# Side chains at the interface of a minibinder and a YhcH/YjgK/YiaL family protein

The target is a YhcH/YjgK/YiaL family protein.

Target sequence: MIIDKIENYSLYANLTERLAKGFEFIKNTDLFQIEPGTYEIDNKAVFAIVQDYDTKEIKDCILEGHTKYIDIQYVIEGTELMGVTTKKDQKVLTSDLDKDYTFYEGETAYLRLETGMFTVFFPDDLHRPCVQAGESSRVKKVVVKVQI

Starting minibinder sequence: SRLRMRAFKREVDALAAQFQNGEVSKEEARQKVLELFERYIPMAYNSTDGDRDDYEQVKFFAAVYFAFKHEYLGE

Predicted structure:
């Protein structure tokens, strides 16, 4: 798992060609003006999901993981807590391997993610997004899906 | 999809009320909430609303199911 500020993206972008394309999209797109939706970067190999939502209480947020895609999650504006843990023996609540998600039960440690910060989640990096940092607040985020 | 999510939440809340009123046991509540969860999951996939909408529905069902287990069943 990687957590950093966007200014340090070059430390990680060359891990794969597809990760580099994902970071290039984040760097070169006017993300403050972009509308929520799905954007192709390299067909199905690299694409972006732009989201705009209100954060929620922990009880309304679920632990998830992905096996076919790496997540680059970049906070465009706002603050959320991100629960994180390593995949081990957590109970599976439900799964859809064709849609590339699994929901889990499990304890997490929490990261504070703010405007200009990003995370990279590999398949073993389980995450609980959308958790409020105190009170509910609006978050604009992009999730770049990077095919393994 | 919003109608289906609201329907699920209403059924789970009704079960919570039955449990709190002593109308069902803890074990009965566990079985019933699992049955609700398992019933609603396939409905998300049979939706004509597209792939992203079924992800958001399943995510909501999982969160509500997990919250019920934690809040009322001590799990």
């Amino acid at each position: 798992m990687i957590i950093d500020k966007i200014e340090n993206y070059s430390l990680y972008a060359n891990l794969t060609e597809r990760l580099a394309k994902g970071f290039e999209f984040i760097k070169n797109t006017d993300l403050f003006q972009i509308e929520p939706g799905t954007y192709e970067i390299d067909n199905k190999a690299v694409f972006a999901i732009v989201q705009d939502y209100d954060t929620k209480e922990i009880k309304d947020c679920i632990l998830e993981g992905h096996t076919k895609y790496i997540d680059i999650q970049y906070v465009i504006e706002g603050t959320e807590l991100m629960g994180v843990t390593t995949k081990k023996d957590q109970k599976v609540l439900t799964s859809d391997l064709d849609k590339d998600y699994t929901f889990y039960e499990g304890e997490t440690a929490y990261l504070r993610l703010e405007t200009g910060m990003f995370t990279v989640f590999f398949p073993d990096d389980l995450h609980r997004p959308c958790v409020q940092a105190g009170e509910s607040s609006r978050v604009k985020k992009v999730v770049v899906k990077v095919q393994i | 999809s919003r109608l289906r999510m609201r329907a699920f939440k209403r059924e789970v809340d009704a079960l919570a009320a039955q449990f709190q009123n002593g109308e069902v046991s803890k074990e009965e509540a566990r079985q019933k909430v699992l049955e609700l969860f398992e019933r609603y999951i396939p409905m998300a996939y049979n939706s004509t609303d597209g792939d992203r909408d079924d992800y958001e529905q399943v995510k909501f069902f999982a969160a509500v199911y997990f919250a019920f287990k934690h809040e009322y069943l001590g799990e």

All structures and binding outcomes described here are computed predictions, and none has been measured.

## The first turns and middle of helix 3

The first trial is Arg52His, near the beginning of the binder's helix 3. The modelled interface deteriorates relative to the starting design, which serves as the baseline until a variant outperforms it. Histidine is shorter than arginine and mostly uncharged at neutral pH. Neither design can be placed reliably on the target, however, so no contact explains the difference.

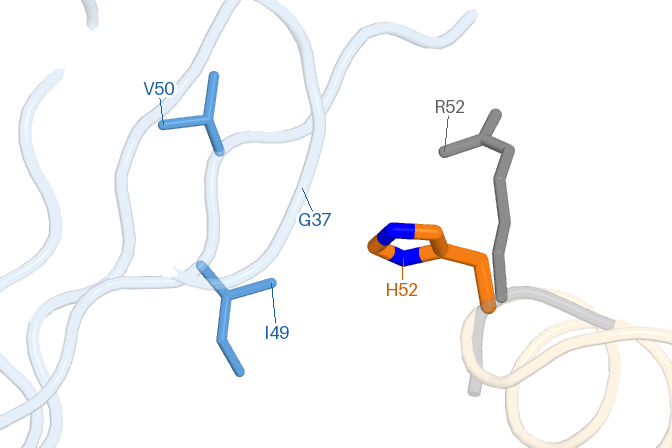
Arg52His with the earlier binder superposed on the new pose, showing the old side chain in gray, the new one in orange, and target residues Gly37, Ile49 and Val50 in blue. The close-ups each come from a single predicted structure, whose polar contacts are dashed; the description keeps to bonds found in a majority of the models.

With Asp51Trp, one position earlier, the modelled interface also deteriorates. A small, negatively charged side chain gives way to the largest aromatic one. The binder's position is uncertain before and after, which leaves open whether the lost charge or the added bulk matters more.

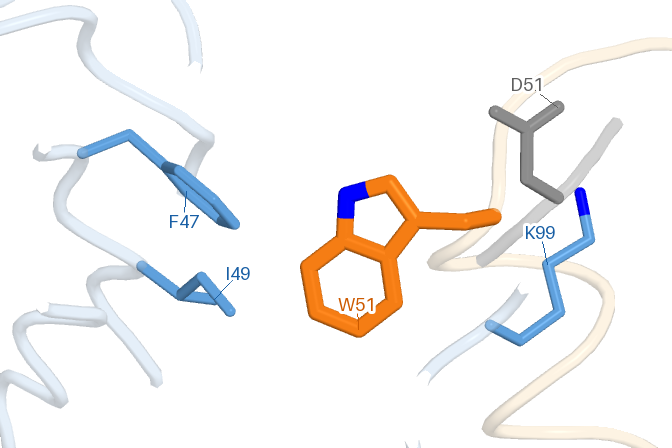
Asp51Trp, shown with target residues Phe47, Ile49 and Lys99.

Asp51Ala puts a methyl group at the same site, and again the modelled interface deteriorates, with no dependable contacts to inspect. Since a large and a small replacement both fare worse, the likely common cause is loss of the aspartate. Its carboxylate could pair with a positive charge or stabilize the first turn of the helix.

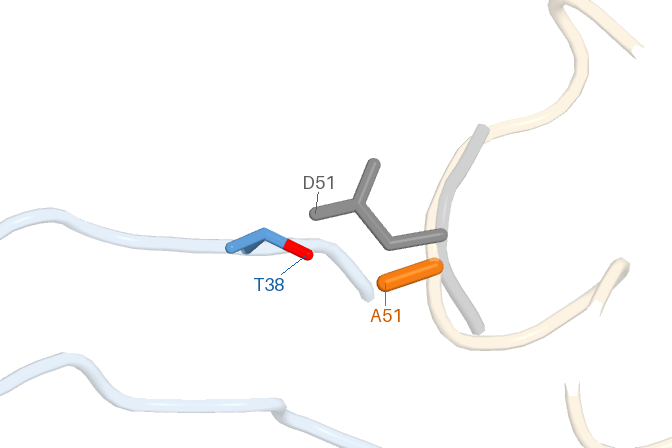
Asp51Ala and target residue Thr38, with the earlier binder superposed on the new pose.

A turn further along helix 3, Tyr55Phe causes the modelled interface to deteriorate. This replacement keeps the aromatic ring and removes only the hydroxyl. The result hints that the hydroxyl is useful, although the docking is too uncertain to identify a partner for it.

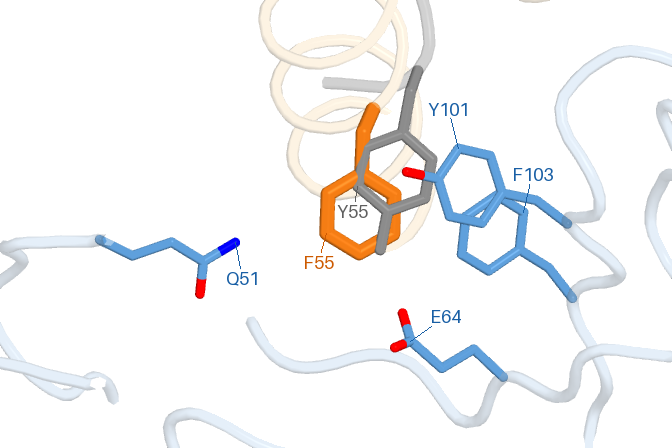
Tyr55Phe, shown with target residues Gln51, Glu64, Tyr101 and Phe103.

The next trial, Tyr55Leu, likewise ends in a deterioration of the modelled interface. Leucine is hydrophobic but has neither the flat ring nor the hydroxyl, and the binder's placement stays unresolved. The missing hydroxyl is common to both replacements of Tyr55, so these trials cannot establish a separate role for the ring.

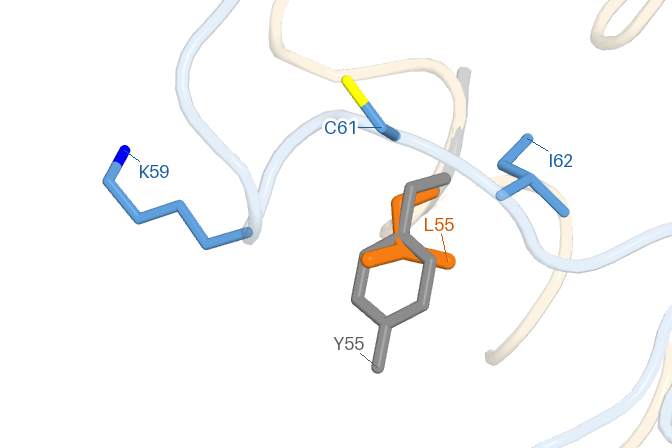
Tyr55Leu and target residues Lys59, Cys61 and Ile62, with the earlier binder overlaid on the new pose.

Ala62Val enlarges a side chain in the middle of helix 3, and the modelled interface deteriorates. Valine branches close to the backbone, needs more room than alanine and is less favorable in a helix. Either crowding or helix stability could matter, but there is no trustworthy complex in which to tell them apart.

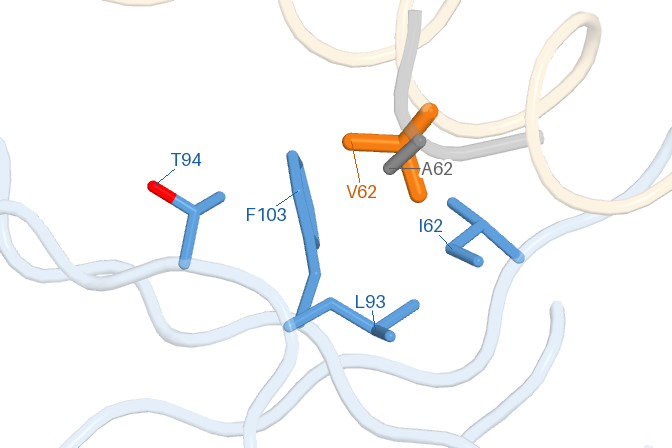
Ala62Val, shown with target residues Ile62, Leu93, Thr94 and Phe103.

Under Asp54Pro, back near the start of the helix, the modelled interface deteriorates as well. Proline removes a negative charge, restricts the backbone and lacks the amide hydrogen used in helical hydrogen bonds. Local distortion is plausible, though neither design docks clearly enough to show an effect on contacts.

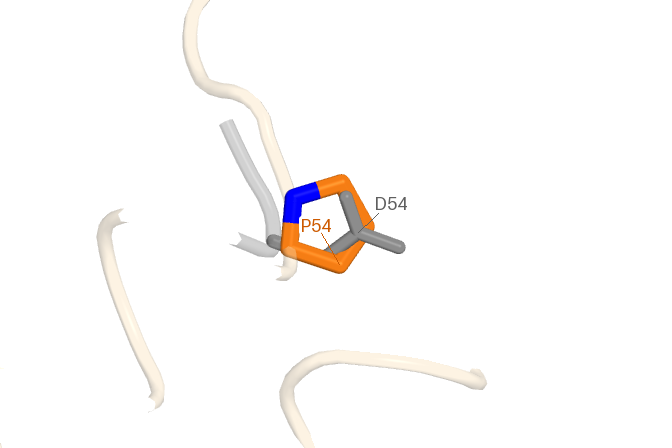
Asp54Pro with the earlier binder superposed on the new pose, and no target residue near enough to be drawn.

## Position 63 in the middle of helix 3

Ala63Tyr replaces a methyl group with a large aromatic side chain, and the modelled interface deteriorates. Tyrosine offers much more surface for packing, yet the binder still has no well-defined position on the target. The ring may be too large for this site.

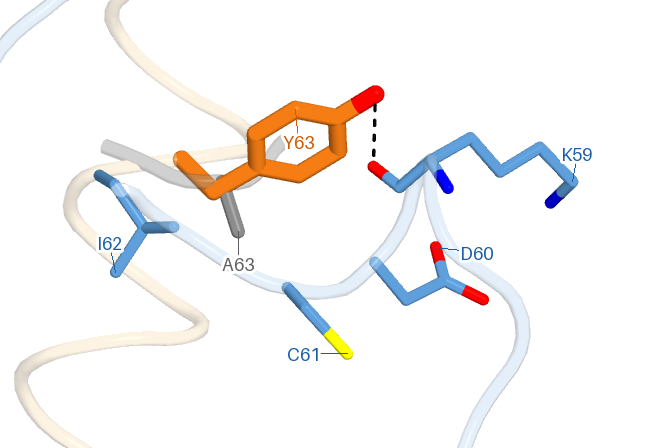
Ala63Tyr, shown with target residues Lys59, Asp60, Cys61 and Ile62.

Ala63Thr introduces a small, branched side chain with a hydroxyl, and the modelled interface improves greatly. The binder, previously hard to place, now takes up a well-defined position in which Thr63 rests against Asp60 and Cys61 of a target loop.

Threonine has both a methyl and a polar group, a reasonable match for a partly polar loop. Taken with the tyrosine result, this suggests that the site accommodates a little more volume than alanine but not a large ring. The predicted contact is one of packing, so there is no basis for crediting a particular hydrogen bond. Ala63Thr is carried forward as the new baseline.

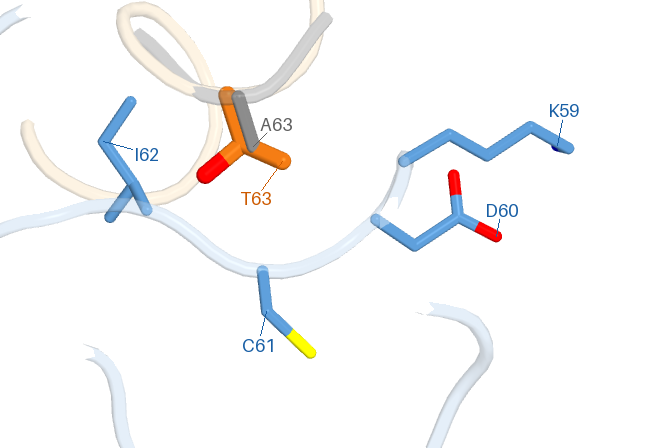
Ala63Thr, shown with target residues Lys59, Asp60, Cys61 and Ile62.

## The target surface around Ile62, Glu64 and Phe103

When Lys59Ala is added to this baseline, the modelled interface deteriorates sharply. The binder's Lys59, a helical turn before Thr63, lies against target Ile62 and Phe103 and forms a salt bridge with target Glu64. With alanine there, the binder can no longer be placed with confidence.

Lysine can serve two purposes, because its hydrocarbon stem covers nonpolar surface while its amino group pairs with an acid. Alanine removes the reach and the charge together, so this trial does not separate their contributions.

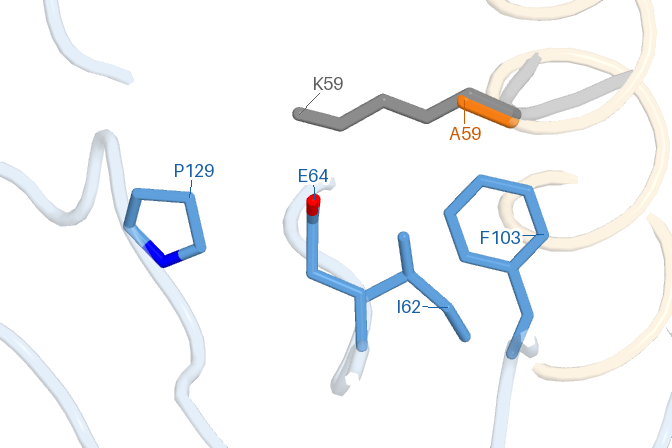
Lys59Ala superposed on the earlier design's pose, with target residues Ile62, Glu64, Phe103 and Pro129.

Tyr55Phe is now tried in the presence of Thr63, and the deterioration of the modelled interface is large. In the baseline, the ring of Tyr55 nestles against the target strand residues Tyr101 and Phe103, while its hydroxyl hydrogen-bonds to target Glu64. The variant loses its well-defined docking.

Phenylalanine could in principle supply the same aromatic packing, which points to the hydroxyl as the important part. A hydrogen bond is directional, and the one to Glu64 probably helps fix the binder's orientation. This agrees with the poorer results for phenylalanine and leucine in the starting design.

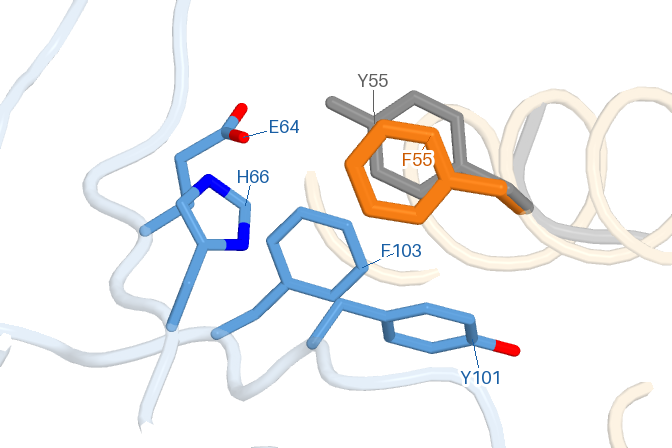
Tyr55Phe overlaid on the earlier design's pose, with target residues Glu64, His66, Tyr101 and Phe103.

Further along helix 3, Phe66Val improves the modelled interface. Phe66 touches target Ile62 and Glu105, and the smaller valine keeps these neighbors while also meeting target Leu93. A compact aliphatic side chain may fit this surface more easily than a rigid ring.

Contacts also shift elsewhere. Binder Ala62 comes against target Ile62, and binder Asp54 gains a hydrogen bond to target Tyr101. Tyr45, on the binder's helix 2, gives up its hydrogen bonds to target Asp96 and Tyr101, and binder Lys59 loses its salt bridge with Glu64. That bridge therefore seems dispensable here, which suggests that much of the lysine's value lies in its packing. The baseline becomes Ala63Thr/Phe66Val.

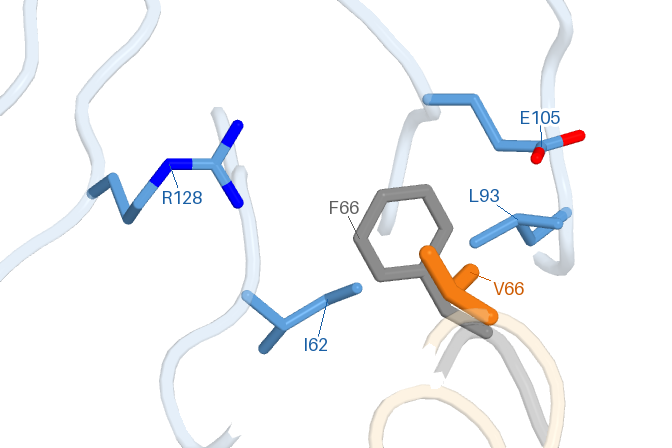
Phe66Val, shown with target residues Ile62, Leu93, Glu105 and Arg128.

## Target Lys99 and the nearby strands

Asp54Val exchanges an acid for a nonpolar side chain early in helix 3, and the modelled interface improves. Asp54 has a salt bridge with target Lys99 and a hydrogen bond to target Tyr101, but it also sits near the negative charge of target Asp96. Valine has none of these polar interactions and only grazes Tyr101. Elsewhere, binder Phe37 parts from target Thr94, and binder Ala62 from target Phe103.

Added contact cannot explain this gain. One reasonable inference is that repulsion from Asp96, together with the cost of drawing a carboxylate away from water, outweighs the aspartate's favorable bonds. Proline also removes the charge and fares worse in the starting design, but it brings a backbone constraint that valine does not. The baseline is now Asp54Val/Ala63Thr/Phe66Val.

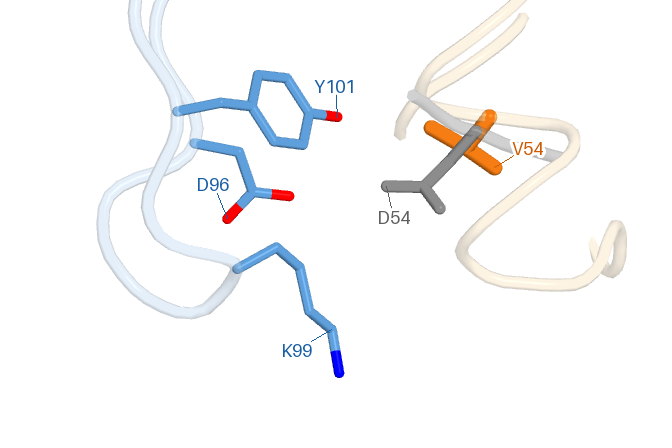
Asp54Val, shown with target residues Asp96, Lys99 and Tyr101.

Asp51Ile makes a similar exchange one turn earlier, and the modelled interface deteriorates severely. Asp51 both lies against target Lys99 and forms a salt bridge with it. Isoleucine preserves the packing but cannot pair with the charge. Binder Phe37 regains target Thr94 and binder Ala62 regains target Phe103, without making up the loss.

With Asp54 already gone, this replacement leaves Lys99 without an acidic partner on the binder, which probably accounts for the large effect. Tryptophan and alanine at position 51 also fare worse in the starting design. Neighboring aspartates can thus have very different value, and each needs to be judged by all the charges around it.

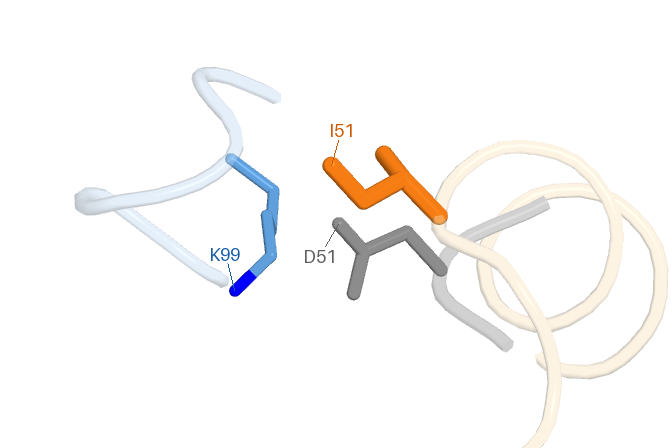
Asp51Ile, shown with target residue Lys99.

Next door, Arg52Gln leaves the modelled interface essentially unchanged. Arg52 only brushes target Gln51, and the glutamine that replaces it makes no persistent contact with the target. Neither that marginal contact nor the positive charge appears to contribute much. The baseline keeps its arginine.

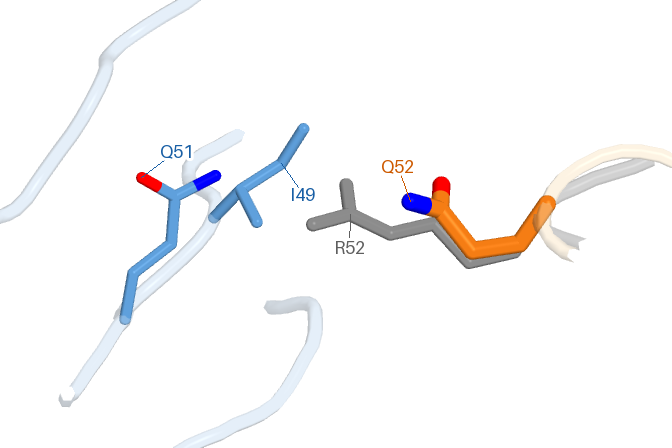
Arg52Gln, shown with target residues Ile49 and Gln51.

Ala62Pro, in the middle of helix 3, brings a steep deterioration of the modelled interface. The binder's Ala62 fits against target Ile62 and Leu93, and proline retains these contacts while adding target Thr94. Meanwhile, the packing of binder Tyr45 moves from target Asp96 to Ser95.

These contacts do little to explain so large a loss. A likelier cause is the backbone, since a proline in mid-helix interrupts hydrogen bonding and could bend the segment that carries most of the interface. Valine, the other replacement tried here, is also bulkier and less suited to a helix than alanine.

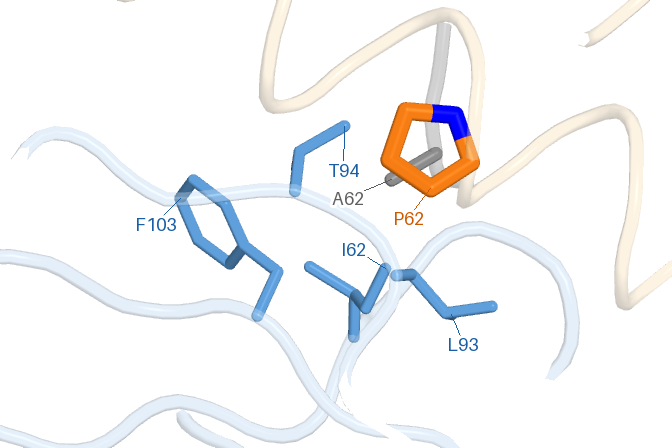
Ala62Pro, shown with target residues Ile62, Leu93, Thr94 and Phe103.

With Arg52Gly, which removes a side chain from the first turn of helix 3, the modelled interface deteriorates. The glancing contact with target Gln51 disappears, and helix 2 changes its contacts. Binder Phe37 meets target Thr94 as binder Ile41 leaves it. Binder Tyr45 loses its hydrogen bonds to Thr94 and the backbone of target Ser95, instead bonding to target Asp96 and leaning on Lys99.

Glutamine loses the Gln51 contact at no apparent cost, so that loss is an unlikely cause. Glycine's flexibility may loosen the start of helix 3 and alter how helix 2 meets the target. Arginine and glutamine both favor helices more than glycine or histidine do, which fits all the results at this position. The replacement is not carried forward.

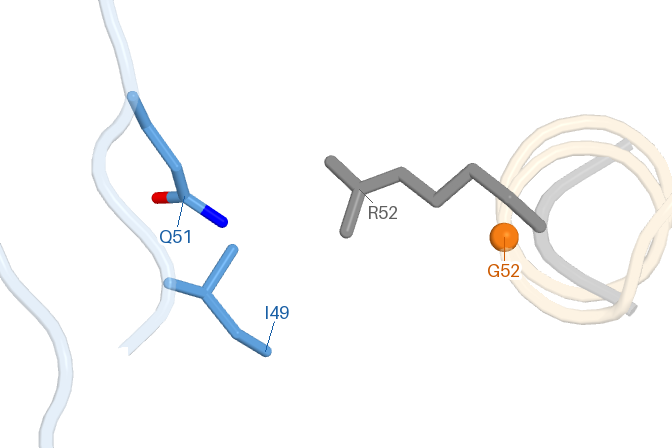
Arg52Gly, shown with target residues Ile49 and Gln51.

## The interface across helices 2 and 3

The best design in the series is Asp54Val/Ala63Thr/Phe66Val. Its modelled interface is greatly improved over that of the starting design and is predicted with confidence.

Final minibinder sequence: SRLRMRAFKREVDALAAQFQNGEVSKEEARQKVLELFERYIPMAYNSTDGDRDVYEQVKFFATVYVAFKHEYLGE

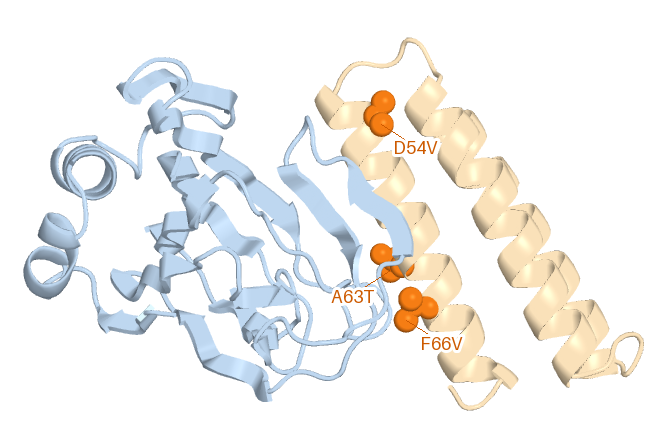
The whole final complex, with the target in pale blue, the binder in pale orange, and the side chains of Asp54Val/Ala63Thr/Phe66Val as orange spheres.

The predictions favor a binder that lays a helix across the target's Ile62, Leu93, Tyr101 and Phe103 and matches the charged residues around this largely nonpolar patch. At binder position 51 they favor an aspartate to pair with target Lys99. Position 55 suits a tyrosine, with its ring against the target's aromatic residues and its hydroxyl bonded to Glu64, and position 59 suits a long side chain such as lysine that reaches target Ile62 and Phe103.

Compact side chains are favored further along the helix: alanine at 62 against target Ile62 and Leu93, threonine at 63 against target Asp60, and valine at 66 among target Ile62, Leu93 and Glu105. Position 54 does better with neutral valine than with aspartate, while position 52 accepts either arginine or glutamine.

Other binder residues complete the predicted interface, although no trial tests them. On helix 2, Phe37 touches target Leu93, Ile41 touches target Thr94, and Tyr45 hydrogen-bonds to Thr94 and the Ser95 backbone while resting on Asp96. On helix 3, Val58 covers target Tyr101 and Phe103, Tyr65 meets target Leu93, and Lys69 pairs with target Glu105 despite lying near the like charge of target Lys91.

The predictions disfavor an acid at binder position 54 beside target Asp96, large rings at 63 or 66, and residues that suit a helix poorly at 52 or 62. They weigh most heavily against a proline in the middle of helix 3 and against losing the carboxylate of Asp51, the hydroxyl of Tyr55 or the long side chain of the binder's Lys59.